# Antibody Fv variants against a Singulisphaera acidiphila core-binding domain protein

The target was the core-binding (CB) domain-containing protein of Singulisphaera acidiphila.

Target sequence: MAIPILGPEFDMASSTYDPKTGKARVFFRYGGRQCNRTVKVKSARAADALCETIDQTIADLERGRLALPPDANIVTFIVSGGTVVQNTTQAASPEAVTLADLFERYRTDSPPHLEASTRKMQEIHFRRLLEVFPLKSVKAFDKAAAQEYVSRRVKQRYRGKPIQRETIAKELKTLRQAWSWIATRCQDVTPPTFVLERVMNSTRIAERPSGA

Starting heavy (HC) and light (LC) chains, each numbered sequentially: VH: DVQLQESGPSLVKPSQTLSLTCSVTGDSISSRLWSWIRKFPGNRLEYMGFVSYSGLTNYNPSLKSRISITRDTSKNQYYLDLNSVTTEDTATYYCANEDLDYWGQGTLVTVSA VL: DIVLTQSPATLSVTPGNSVSLSCRASQSVDKYLHWYQQKSHESPRLLIKYASQSASGIPSRFSGSGSGTDFTLSINSVETEDFGMYFCQQTQFGPATFGGGTKLEIK

Folding the sequences together gives this model.
């Protein structure tokens, strides 16, 4: 199947229906982007009706009659006619939510009215965490992972001096804060599983430099 | 479904900047991170880094400060800039989604005088 | 960086037979080890994620096992379409790294 290249100026949703599979691929534009989704439908007529729903939903969004929730999957929201905020049939496995994904959600849905200096510090902390664990699953970030983070960070230097344990604790505190915020707003993120004080206490004993 | 396509020059001179574009179509809003990976002659793969929709980045430290991954969300495009290239940067470059289950077709970039 | 050592570098097999490909990590990566297939002139294809979970649409003849440092990709009853390169990748620690690959070729 060749996907038709719809002109950049088309205004209406369209679809291609495959009766063999019972699937339709719908195409539409929103926010200056081309979007598509493959859905199961009973007929070509049902695919056309879905396109009409998409057109109406986009019109309602553009006229302000319908508001896009801050954590919505926009394509899922539009295809559902404004009734489904998240794609429940495509819910990510617990392993698919990474620290990077968590931080991305937090950057877009963070607590309102944070001071600029606080946001700047959180960004520094996110960067440090991602240097160690760029693709690590949130579900796998337990006490042992936090201890490993501390172990790696204490070996680093800042201006010739060891990284202070208090600095490392603040980095992990930022992670727990971002994680807890997102967990209260996203059903596919479970709450944090490690206790910062216990991580810092146990790791401090194990990581004290001997000699040198 | 997501579709990715790399574009850019196939030949770059040493010391110049290699610049590539990844054009993304489909359900791009549901994906939060986009990666660049390269494959050297001899079948060695290297994960280069990612950028998120909001601009969060992470880079392979082997590329130090030579790499920059950026995006233009209005065009649904993601960009790779690799500075000060040498012949050792000759590779096939791929863009991919967060889970690395959708990849572009790849584009061969040769670094040669 | 975590080094992933794949063995053998080349594996010759008659279609219909079963094979195992090895990936050994220089330190534990827990279950954060993934397998890819790359045929000539194609992009890599994710086969197995998190050591043992099949990716969407992957034939059941592919299976993965292992944890920590030793991992195996098994292909039961190899088909002619299976010939090509196989790579492992770890995502436990940054930077994410790939193994050197195993070429699966017809005997």
């Amino acid at each position: 199947m060749a996907i038709p290249i719809l002109g950049p100026e088309f205004d209406m949703a369209s679809s291609t229906y495959d009766p063999k599979t019972g699937k339709a691929r719908v195409f539409f534009r929103y926010g200056g982007r081309q979007c598509n989704r493959t859905v199961k439908v009973k007929s070509a007529r049902a695919a056309d009706a879905l396109c009409e729903t998409i057109d109406q939903t986009i019109a309602d969004l553009e006229r302000g009659r319908l508001a896009l929730p801050p954590d919505a999957n926009i394509v899922t929201f539009i295809v559902s006619g404004g009734t489904v905020v998240q794609n429940t049939t495509q819910a990510a496995s617990p392993e698919a939510v990474t620290l990077a994904d968590l931080f991305e959600r937090y950057r877009t849905d963070s607590p309102p009215h944070l001071e600029a200096s606080t946001r700047k510090m959180q960004e520094i902390h996110f960067r440090r965490l991602l240097e160690v664990f760029p693709l690590k699953s949130v579900k796998a970030f337990d006490k042992a992972a936090a201890q490993e983070y501390v172990s790696r960070r204490v070996k680093q230097r800042y201006r010739g001096k060891p990284i202070q344990r208090e600095t490392i604790a603040k980095e992990l505190k930022t992670l727990r804060q971002a994680w807890s915020w997102i967990a209260t707003r996203c059903q596919d993120v479970t709450p944090p599983t490690f206790v910062l004080e216990r991580v810092m206490n146990s790791t401090r004993i194990a990581e004290r430099p001997s000699g040198a | 479904d997501v579709q990715l396509q790399e574009s850019g020059p196939s030949l770059v001179k040493p010391s110049q900047t290699l610049s590539l574009t990844c054009s993304v179509t489909g359900d791009s809003i549901s994906s939060r991170l986009w990666s660049w990976i390269r494959k050297f002659p001899g079948n060695r793969l290297e994960y280069m880094g990612f950028v998120s929709y909001s601009g969060l980045t992470n880079y392979n430290p082997s590329l130090k400060s030579r790499i920059s991954i950026t995006r233009d969300t209005s065009k649904n495009q993601y960009y790779l800039d690799l500075n000060s290239v040498t012949t050792e940067d000759t590779a096939t470059y791929y863009c991919a989604n967060e889970d690395l289950d959708y990849w572009g077709q790849g584009t061969l970039v040769t670094v040669s005088a | 960086d975590i080094v992933l050592t794949q063995s053998p570098a080349t594996l010759s097999v008659t279609p219909g037979n079963s094979v195992s490909l090895s990936c050994r990590a220089s330190q534990s990566v827990d279950k954060y080890l993934h397998w890819y297939q790359q045929k000539s002139h194609e992009s890599p294809r994710l086969l197995i994620k998190y050591a043992s979970q099949s990716a969407s649409g992957i034939p059941s003849r592919f299976s993965g096992s292992g944890s920590g440092t030793d991992f195996t990709l098994s292909i039961n009853s190899v088909e002619t379409e299976d010939f090509g390169m196989y790579f492992c990748q770890q995502t436990q620690f940054g930077p994410a790294t790939f193994g050197g690959g195993t070429k699966l070729e017809i005997k």

All structures and binding changes described here were computational predictions, not experimental observations.

## CDR-H1, CDR-H2 and accompanying light-chain positions

HC L33Y was strongly disfavored by the calculation relative to the starting design. The CDR-H1 leucine had rested against helical target A100. The larger, more polar tyrosine yielded no reliable pose, leaving the cause unresolved.

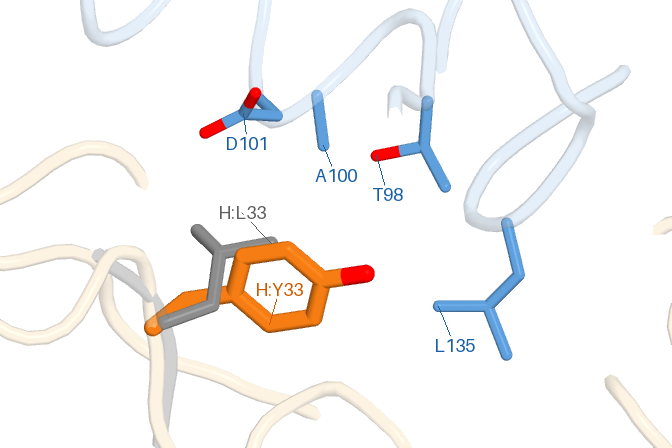
HC L33Y is overlaid on the earlier pose, with the old side chain gray, the new one orange and target T98, A100, D101 and L135 blue. Here and below, any dashes link polar atoms that lie close in one sampled model; the text follows the consensus of the predictions, so the two can differ.

The calculation also weighed heavily against HC S54E. The CDR-H2 serine had hydrogen-bonded to target E104 and R107 through both backbone and side chain. The variant could not be placed with confidence; a longer, acidic side chain may have disturbed these bonds and repelled target E104.

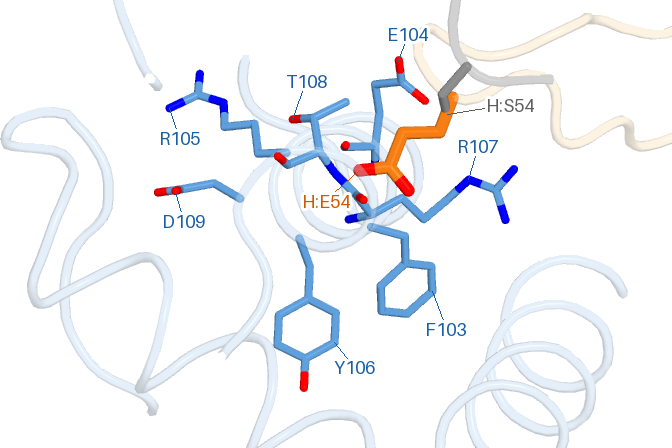
HC S54E is superimposed on the earlier pose beside target E104, R107 and neighboring residues.

HC S52T + HC Y53K + LC G94S was sharply disfavored. HC S52 had hydrogen-bonded to target E104, which HC Y53 only grazed, while LC G94 in CDR-L3 had formed a backbone-to-backbone hydrogen bond with target V132. No dependable pose emerged, and the replacements' effects could not be separated.

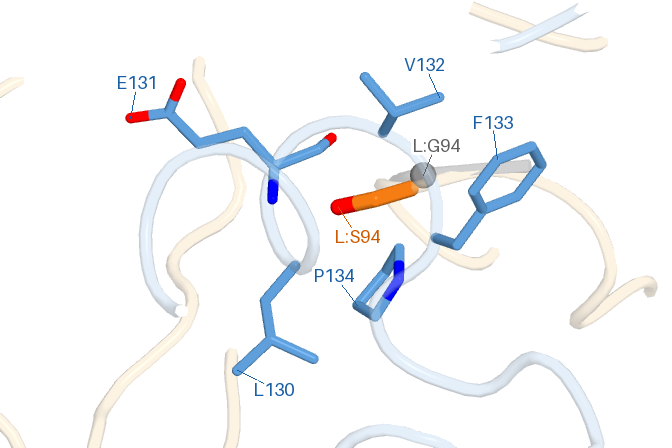
LC G94S is shown on the earlier pose with target residues L130 to P134.

HC L56Y + LC Y50N + LC F93M was likewise disfavored by a wide margin, with an uncertain pose. HC L56 had lain against target R107 and L130, LC Y50 had contacted target E95 and bonded to its backbone, and LC F93 had met target F133, E148 and R152. Losing the LC rings or enlarging the HC leucine could each have spoiled the fit.

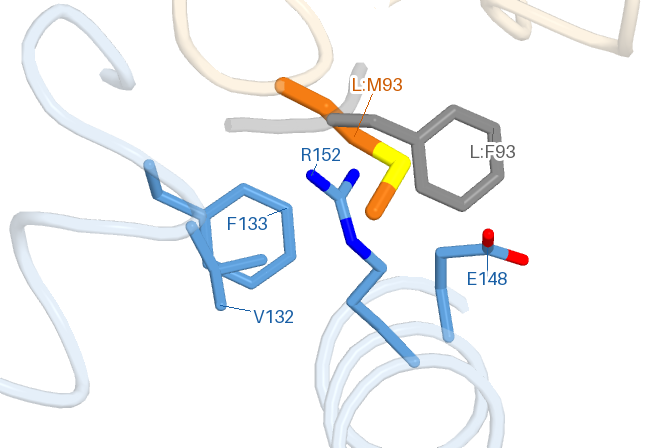
LC F93M is shown with target V132, F133, E148 and R152.

The calculation strongly disfavored HC I29K + HC R32K + HC F50Q and settled on no pose. HC I29 had touched target I74, HC R32 had formed a salt bridge with target D101, and HC F50 had covered target A100, P134 and L135. Polar side chains at these hydrophobic contacts were a plausible but untested cause.

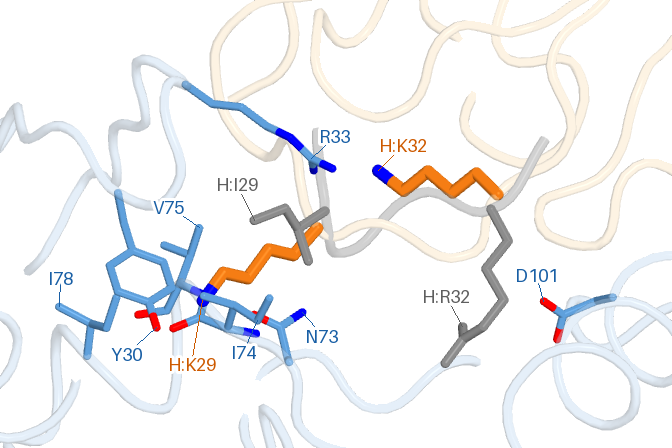
HC R32K and HC I29K are overlaid on the earlier pose near target I74, D101 and surrounding residues.

HC S31G was essentially neutral and was not retained. Neither serine nor glycine made steady contact with the target. The pose shifted and the salt bridge between HC R32 and target D101 disappeared, apparently at little net cost.

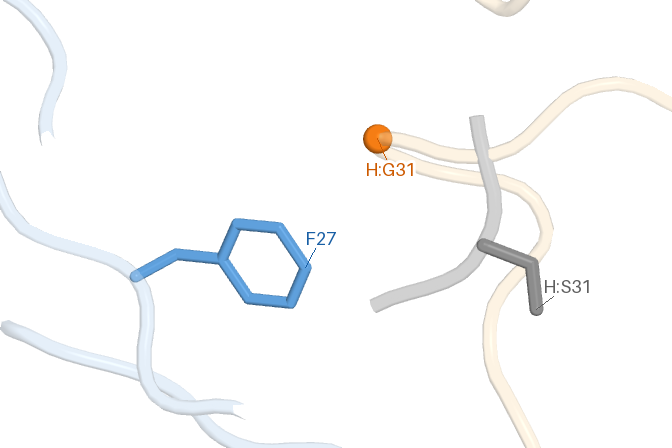
HC S31G is shown near target F27, with the old binder laid onto the new pose.

## CDR-H3, CDR-L3 and nearby loops

HC E98N + HC L100M + LC G94S was heavily disfavored. In CDR-H3, E98 had hydrogen-bonded to target T98 while lying near the like-charged target D101, and L100 had made no lasting contact. Any relief of repulsion did not rescue the variant, whose pose was unresolved. LC G94S had now appeared in two disfavored combinations, but never alone.

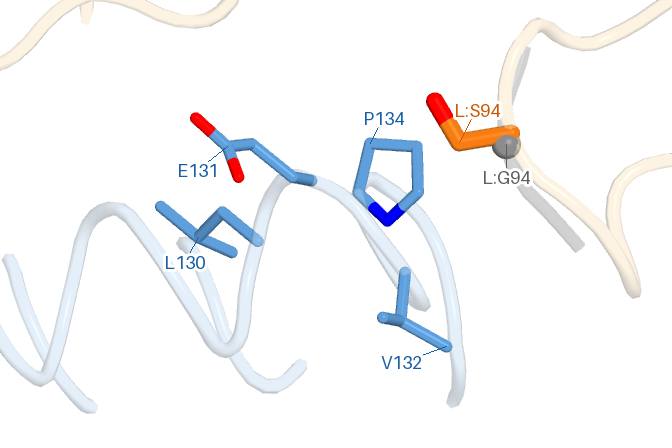
LC G94S is placed on the earlier pose beside target L130, E131, V132 and P134.

On its own, LC G94W was strongly disfavored by the calculation. The glycine had brought the CDR-L3 backbone within bonding distance of target V132. No trustworthy pose remained with tryptophan, whose bulky indole probably obstructed that approach.

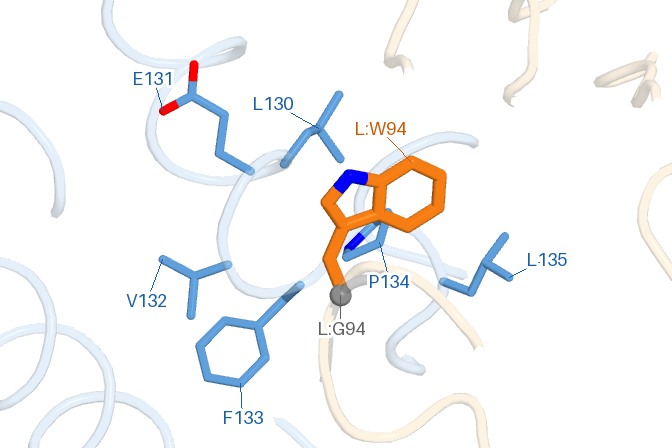
LC G94W is superimposed on the earlier pose along target residues L130 to L135.

The calculation went firmly against LC Y50H + LC T91F + LC Q92Y. Besides altering the contact with target E95, this variant put aromatic rings where LC T91 had touched target L135 and LC Q92 had hydrogen-bonded to target K136. Crowding of that target loop was possible, but no reliable pose was available to show it.

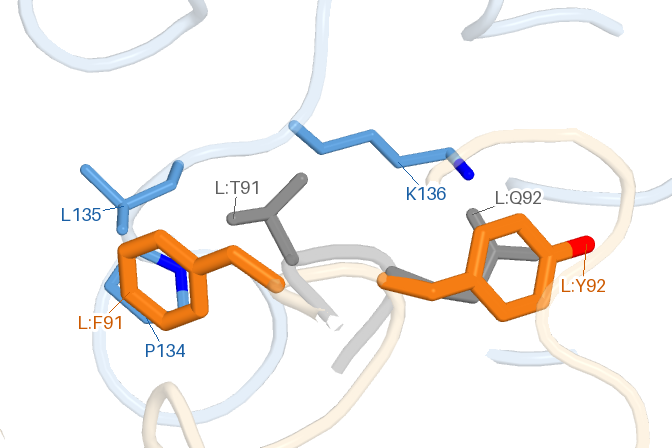
LC Q92Y and LC T91F are shown on the earlier pose with target P134, L135 and K136.

## CDR-H1 and the CDR-L3 and CDR-H2 contacts

HC R32S was disfavored by a large margin and left the pose uncertain. The arginine had paired with target D101 and lain along target E104 and R105, despite the latter's like charge. Because losing the salt bridge had been tolerated with HC S31G, the long side chain's packing may have mattered as well as its charge.

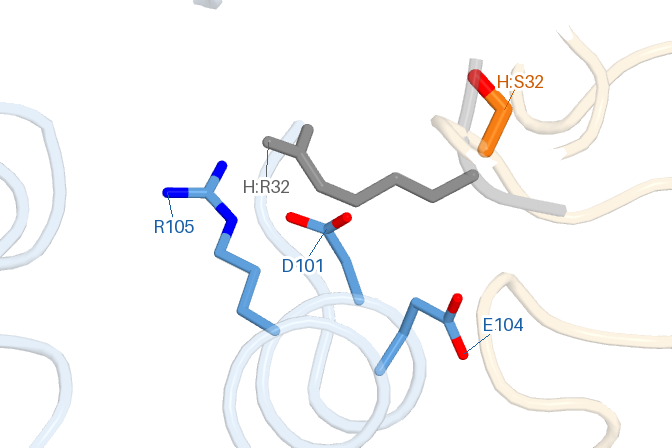
HC R32S is overlaid on the earlier pose beside target D101, E104 and R105.

LC A96P was favored by the calculation and became the current lead. The CDR-L3 alanine had only brushed target L135, whereas proline, in a shifted pose, nestled against both target P134 and L135. Its nonpolar ring probably filled this hydrophobic patch better and may also have stiffened the loop.

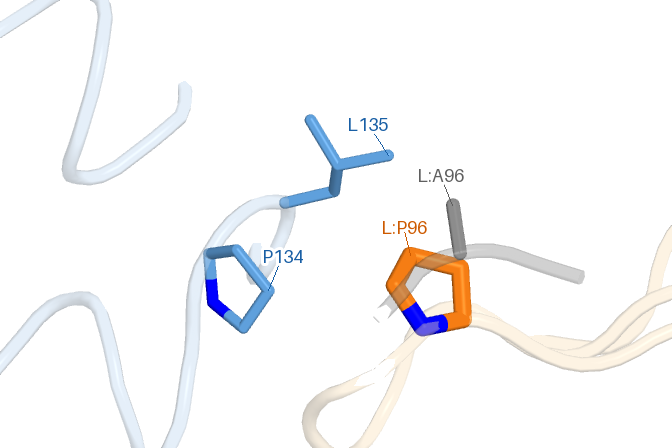
LC A96P is shown with target P134 and L135.

Against the current lead, HC L56K + HC N58S + LC G94R was strongly disfavored. It altered the HC L56 packing site, shortened the asparagine that had bonded to the backbone of target L130, and added a long cationic side chain beside target V132. Without a dependable pose, no single cause could be assigned.

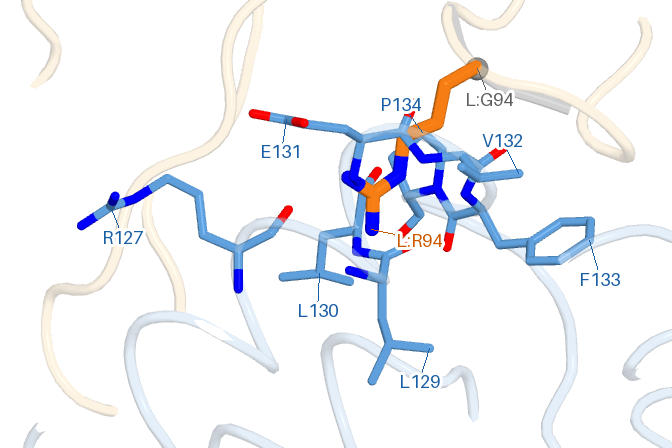
LC G94R is placed on the earlier pose near target R127 and residues L129 to P134.

## CDR-H1 and CDR-L1

The calculation favored HC S31G + HC L33Y + LC Y32E, which became the current lead with LC P96 retained. HC G31 made no steady contact. HC Y33 kept the leucine's contact with target A100, reached target D101 and L135, and hydrogen-bonded to target T98. LC Y32 had rested against target S137 and A140; glutamate instead lay against target K136 and S137 and bonded to the serine's backbone and side chain.

As the pose shifted, LC Y50 moved from target E95 to target A96, and LC Q92 gained packing with target K136. HC F50 lost target P134, and LC K31 lost a salt bridge with target E95. No replacement could be credited individually. Since HC L33Y alone had been strongly disfavored, its value apparently depended on LC P96, the accompanying replacements, or both.

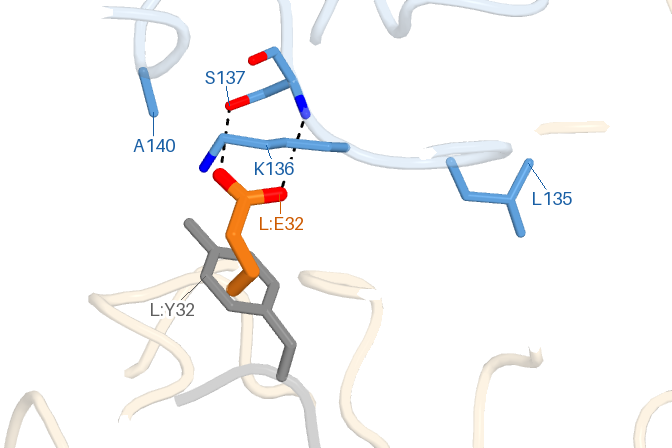
LC Y32E is shown with target L135, K136, S137 and A140.

HC Y33F was sharply disfavored relative to this lead. Phenylalanine retained target A100 and D101 and touched target E104, but lost target L135 and the hydrogen bond to target T98. In the altered pose, HC F50 regained target P134, while HC R32 lost packing with target E104 and R105, and LC E32 with target S137. Only a hydroxyl had been removed, suggesting that it anchored this arrangement.

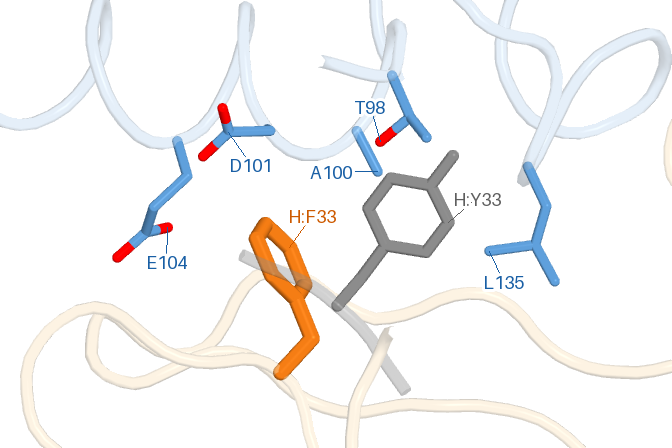
HC Y33F is shown with target T98, A100, D101, E104 and L135.

## CDR-L3 and the target segment around P134

The calculation strongly disfavored LC Q92I. Glutamine had both lain against and hydrogen-bonded to target K136, whereas isoleucine only skimmed target V132, F133 and K136. The pose moved, and LC E32 also lost its packing with that lysine. A branched hydrocarbon, unable to accept a hydrogen bond, appeared poorly suited here.

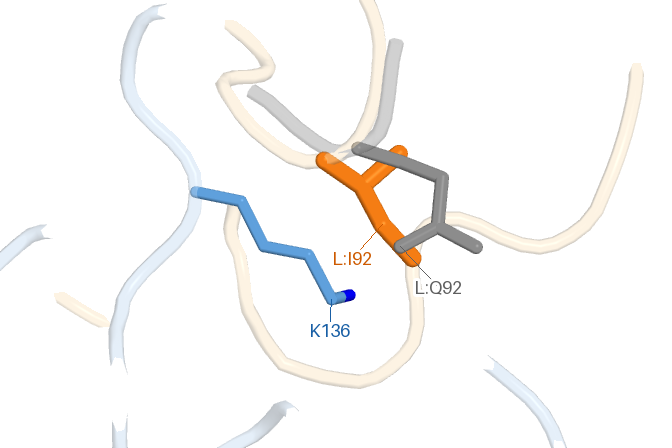
LC Q92I is shown beside target K136.

HC L56T + LC F93W + LC P96L was heavily disfavored and gave no convincing pose. It shortened the side chain against target R107 and L130, enlarged the ring against target F133, E148 and R152, and removed the proline against target P134 and L135. Any of these could have upset the packing.

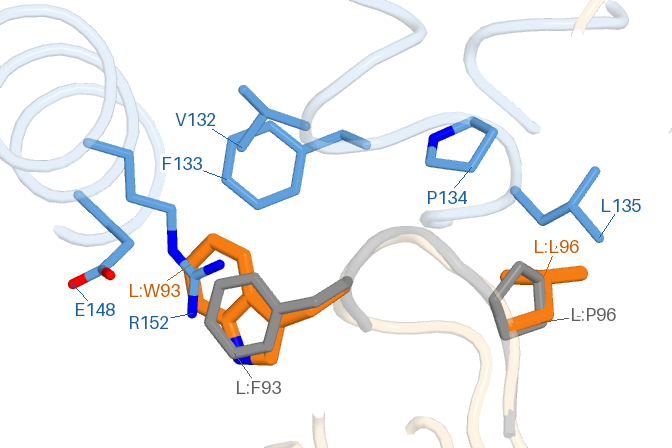
LC F93W and LC P96L are overlaid on the earlier pose near target V132 to L135, E148 and R152.

HC I29R + LC Q92E + LC G94N was neither favored nor disfavored, and the current lead stood. HC position 29 made no steady contact before or after. LC E92 formed a salt bridge with target K136, as did LC D30. LC N94 kept the backbone bond to target V132, bonded to the backbone of target E131, and touched target E131, V132 and P134, so glycine was not indispensable. These gains may have been offset as the pose shifted: HC N58 lost its bond to target L130, LC E32 its packing with target S137, and LC P96 its contact with target P134.

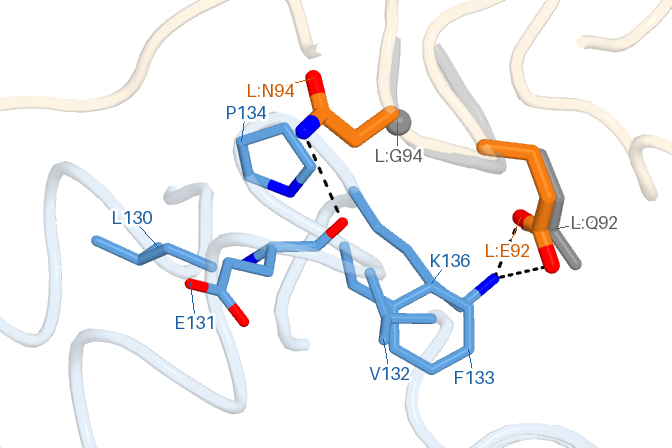
LC G94N and LC Q92E are shown with target residues L130 to P134 and K136.

## Interface requirements

The best design carried HC S31G + HC L33Y + LC Y32E + LC A96P. The calculation strongly favored it over the starting design and modelled its interface with confidence.

Final sequences: VH: DVQLQESGPSLVKPSQTLSLTCSVTGDSISGRYWSWIRKFPGNRLEYMGFVSYSGLTNYNPSLKSRISITRDTSKNQYYLDLNSVTTEDTATYYCANEDLDYWGQGTLVTVSA VL: DIVLTQSPATLSVTPGNSVSLSCRASQSVDKELHWYQQKSHESPRLLIKYASQSASGIPSRFSGSGSGTDFTLSINSVETEDFGMYFCQQTQFGPPTFGGGTKLEIK

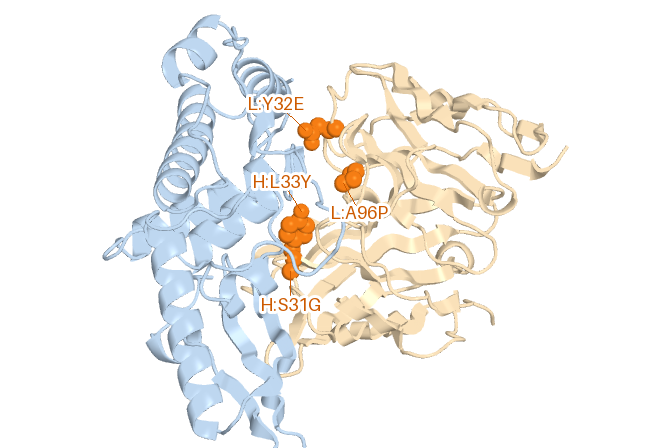
The whole final complex is shown with the target pale blue, the binder pale orange and side chains differing from the start as orange spheres.

Along the target surface from T98 to R107, the predictions favored a long, basic HC R32 by target D101 and small hydrogen-bonding serines at HC 52 and 54 by target E104. They favored tyrosine over phenylalanine at HC 33, although tyrosine was accommodated only alongside other replacements.

Around target P134 and L135, they favored nonpolar packing from LC P96, with HC Y47, HC F50 and LC T91 also covering the leucine. Target K136 and S137 suited polar or acidic partners such as LC Q92 and LC E32. HC L56, HC N58 and LC F93 held the flanking contacts, but were replaced only in combinations.

The clearest choices to avoid, by these predictions, were serine at HC 32, glutamate at HC 54, isoleucine at LC 92 and tryptophan at LC 94, where glycine or asparagine preserved the backbone bond to target V132.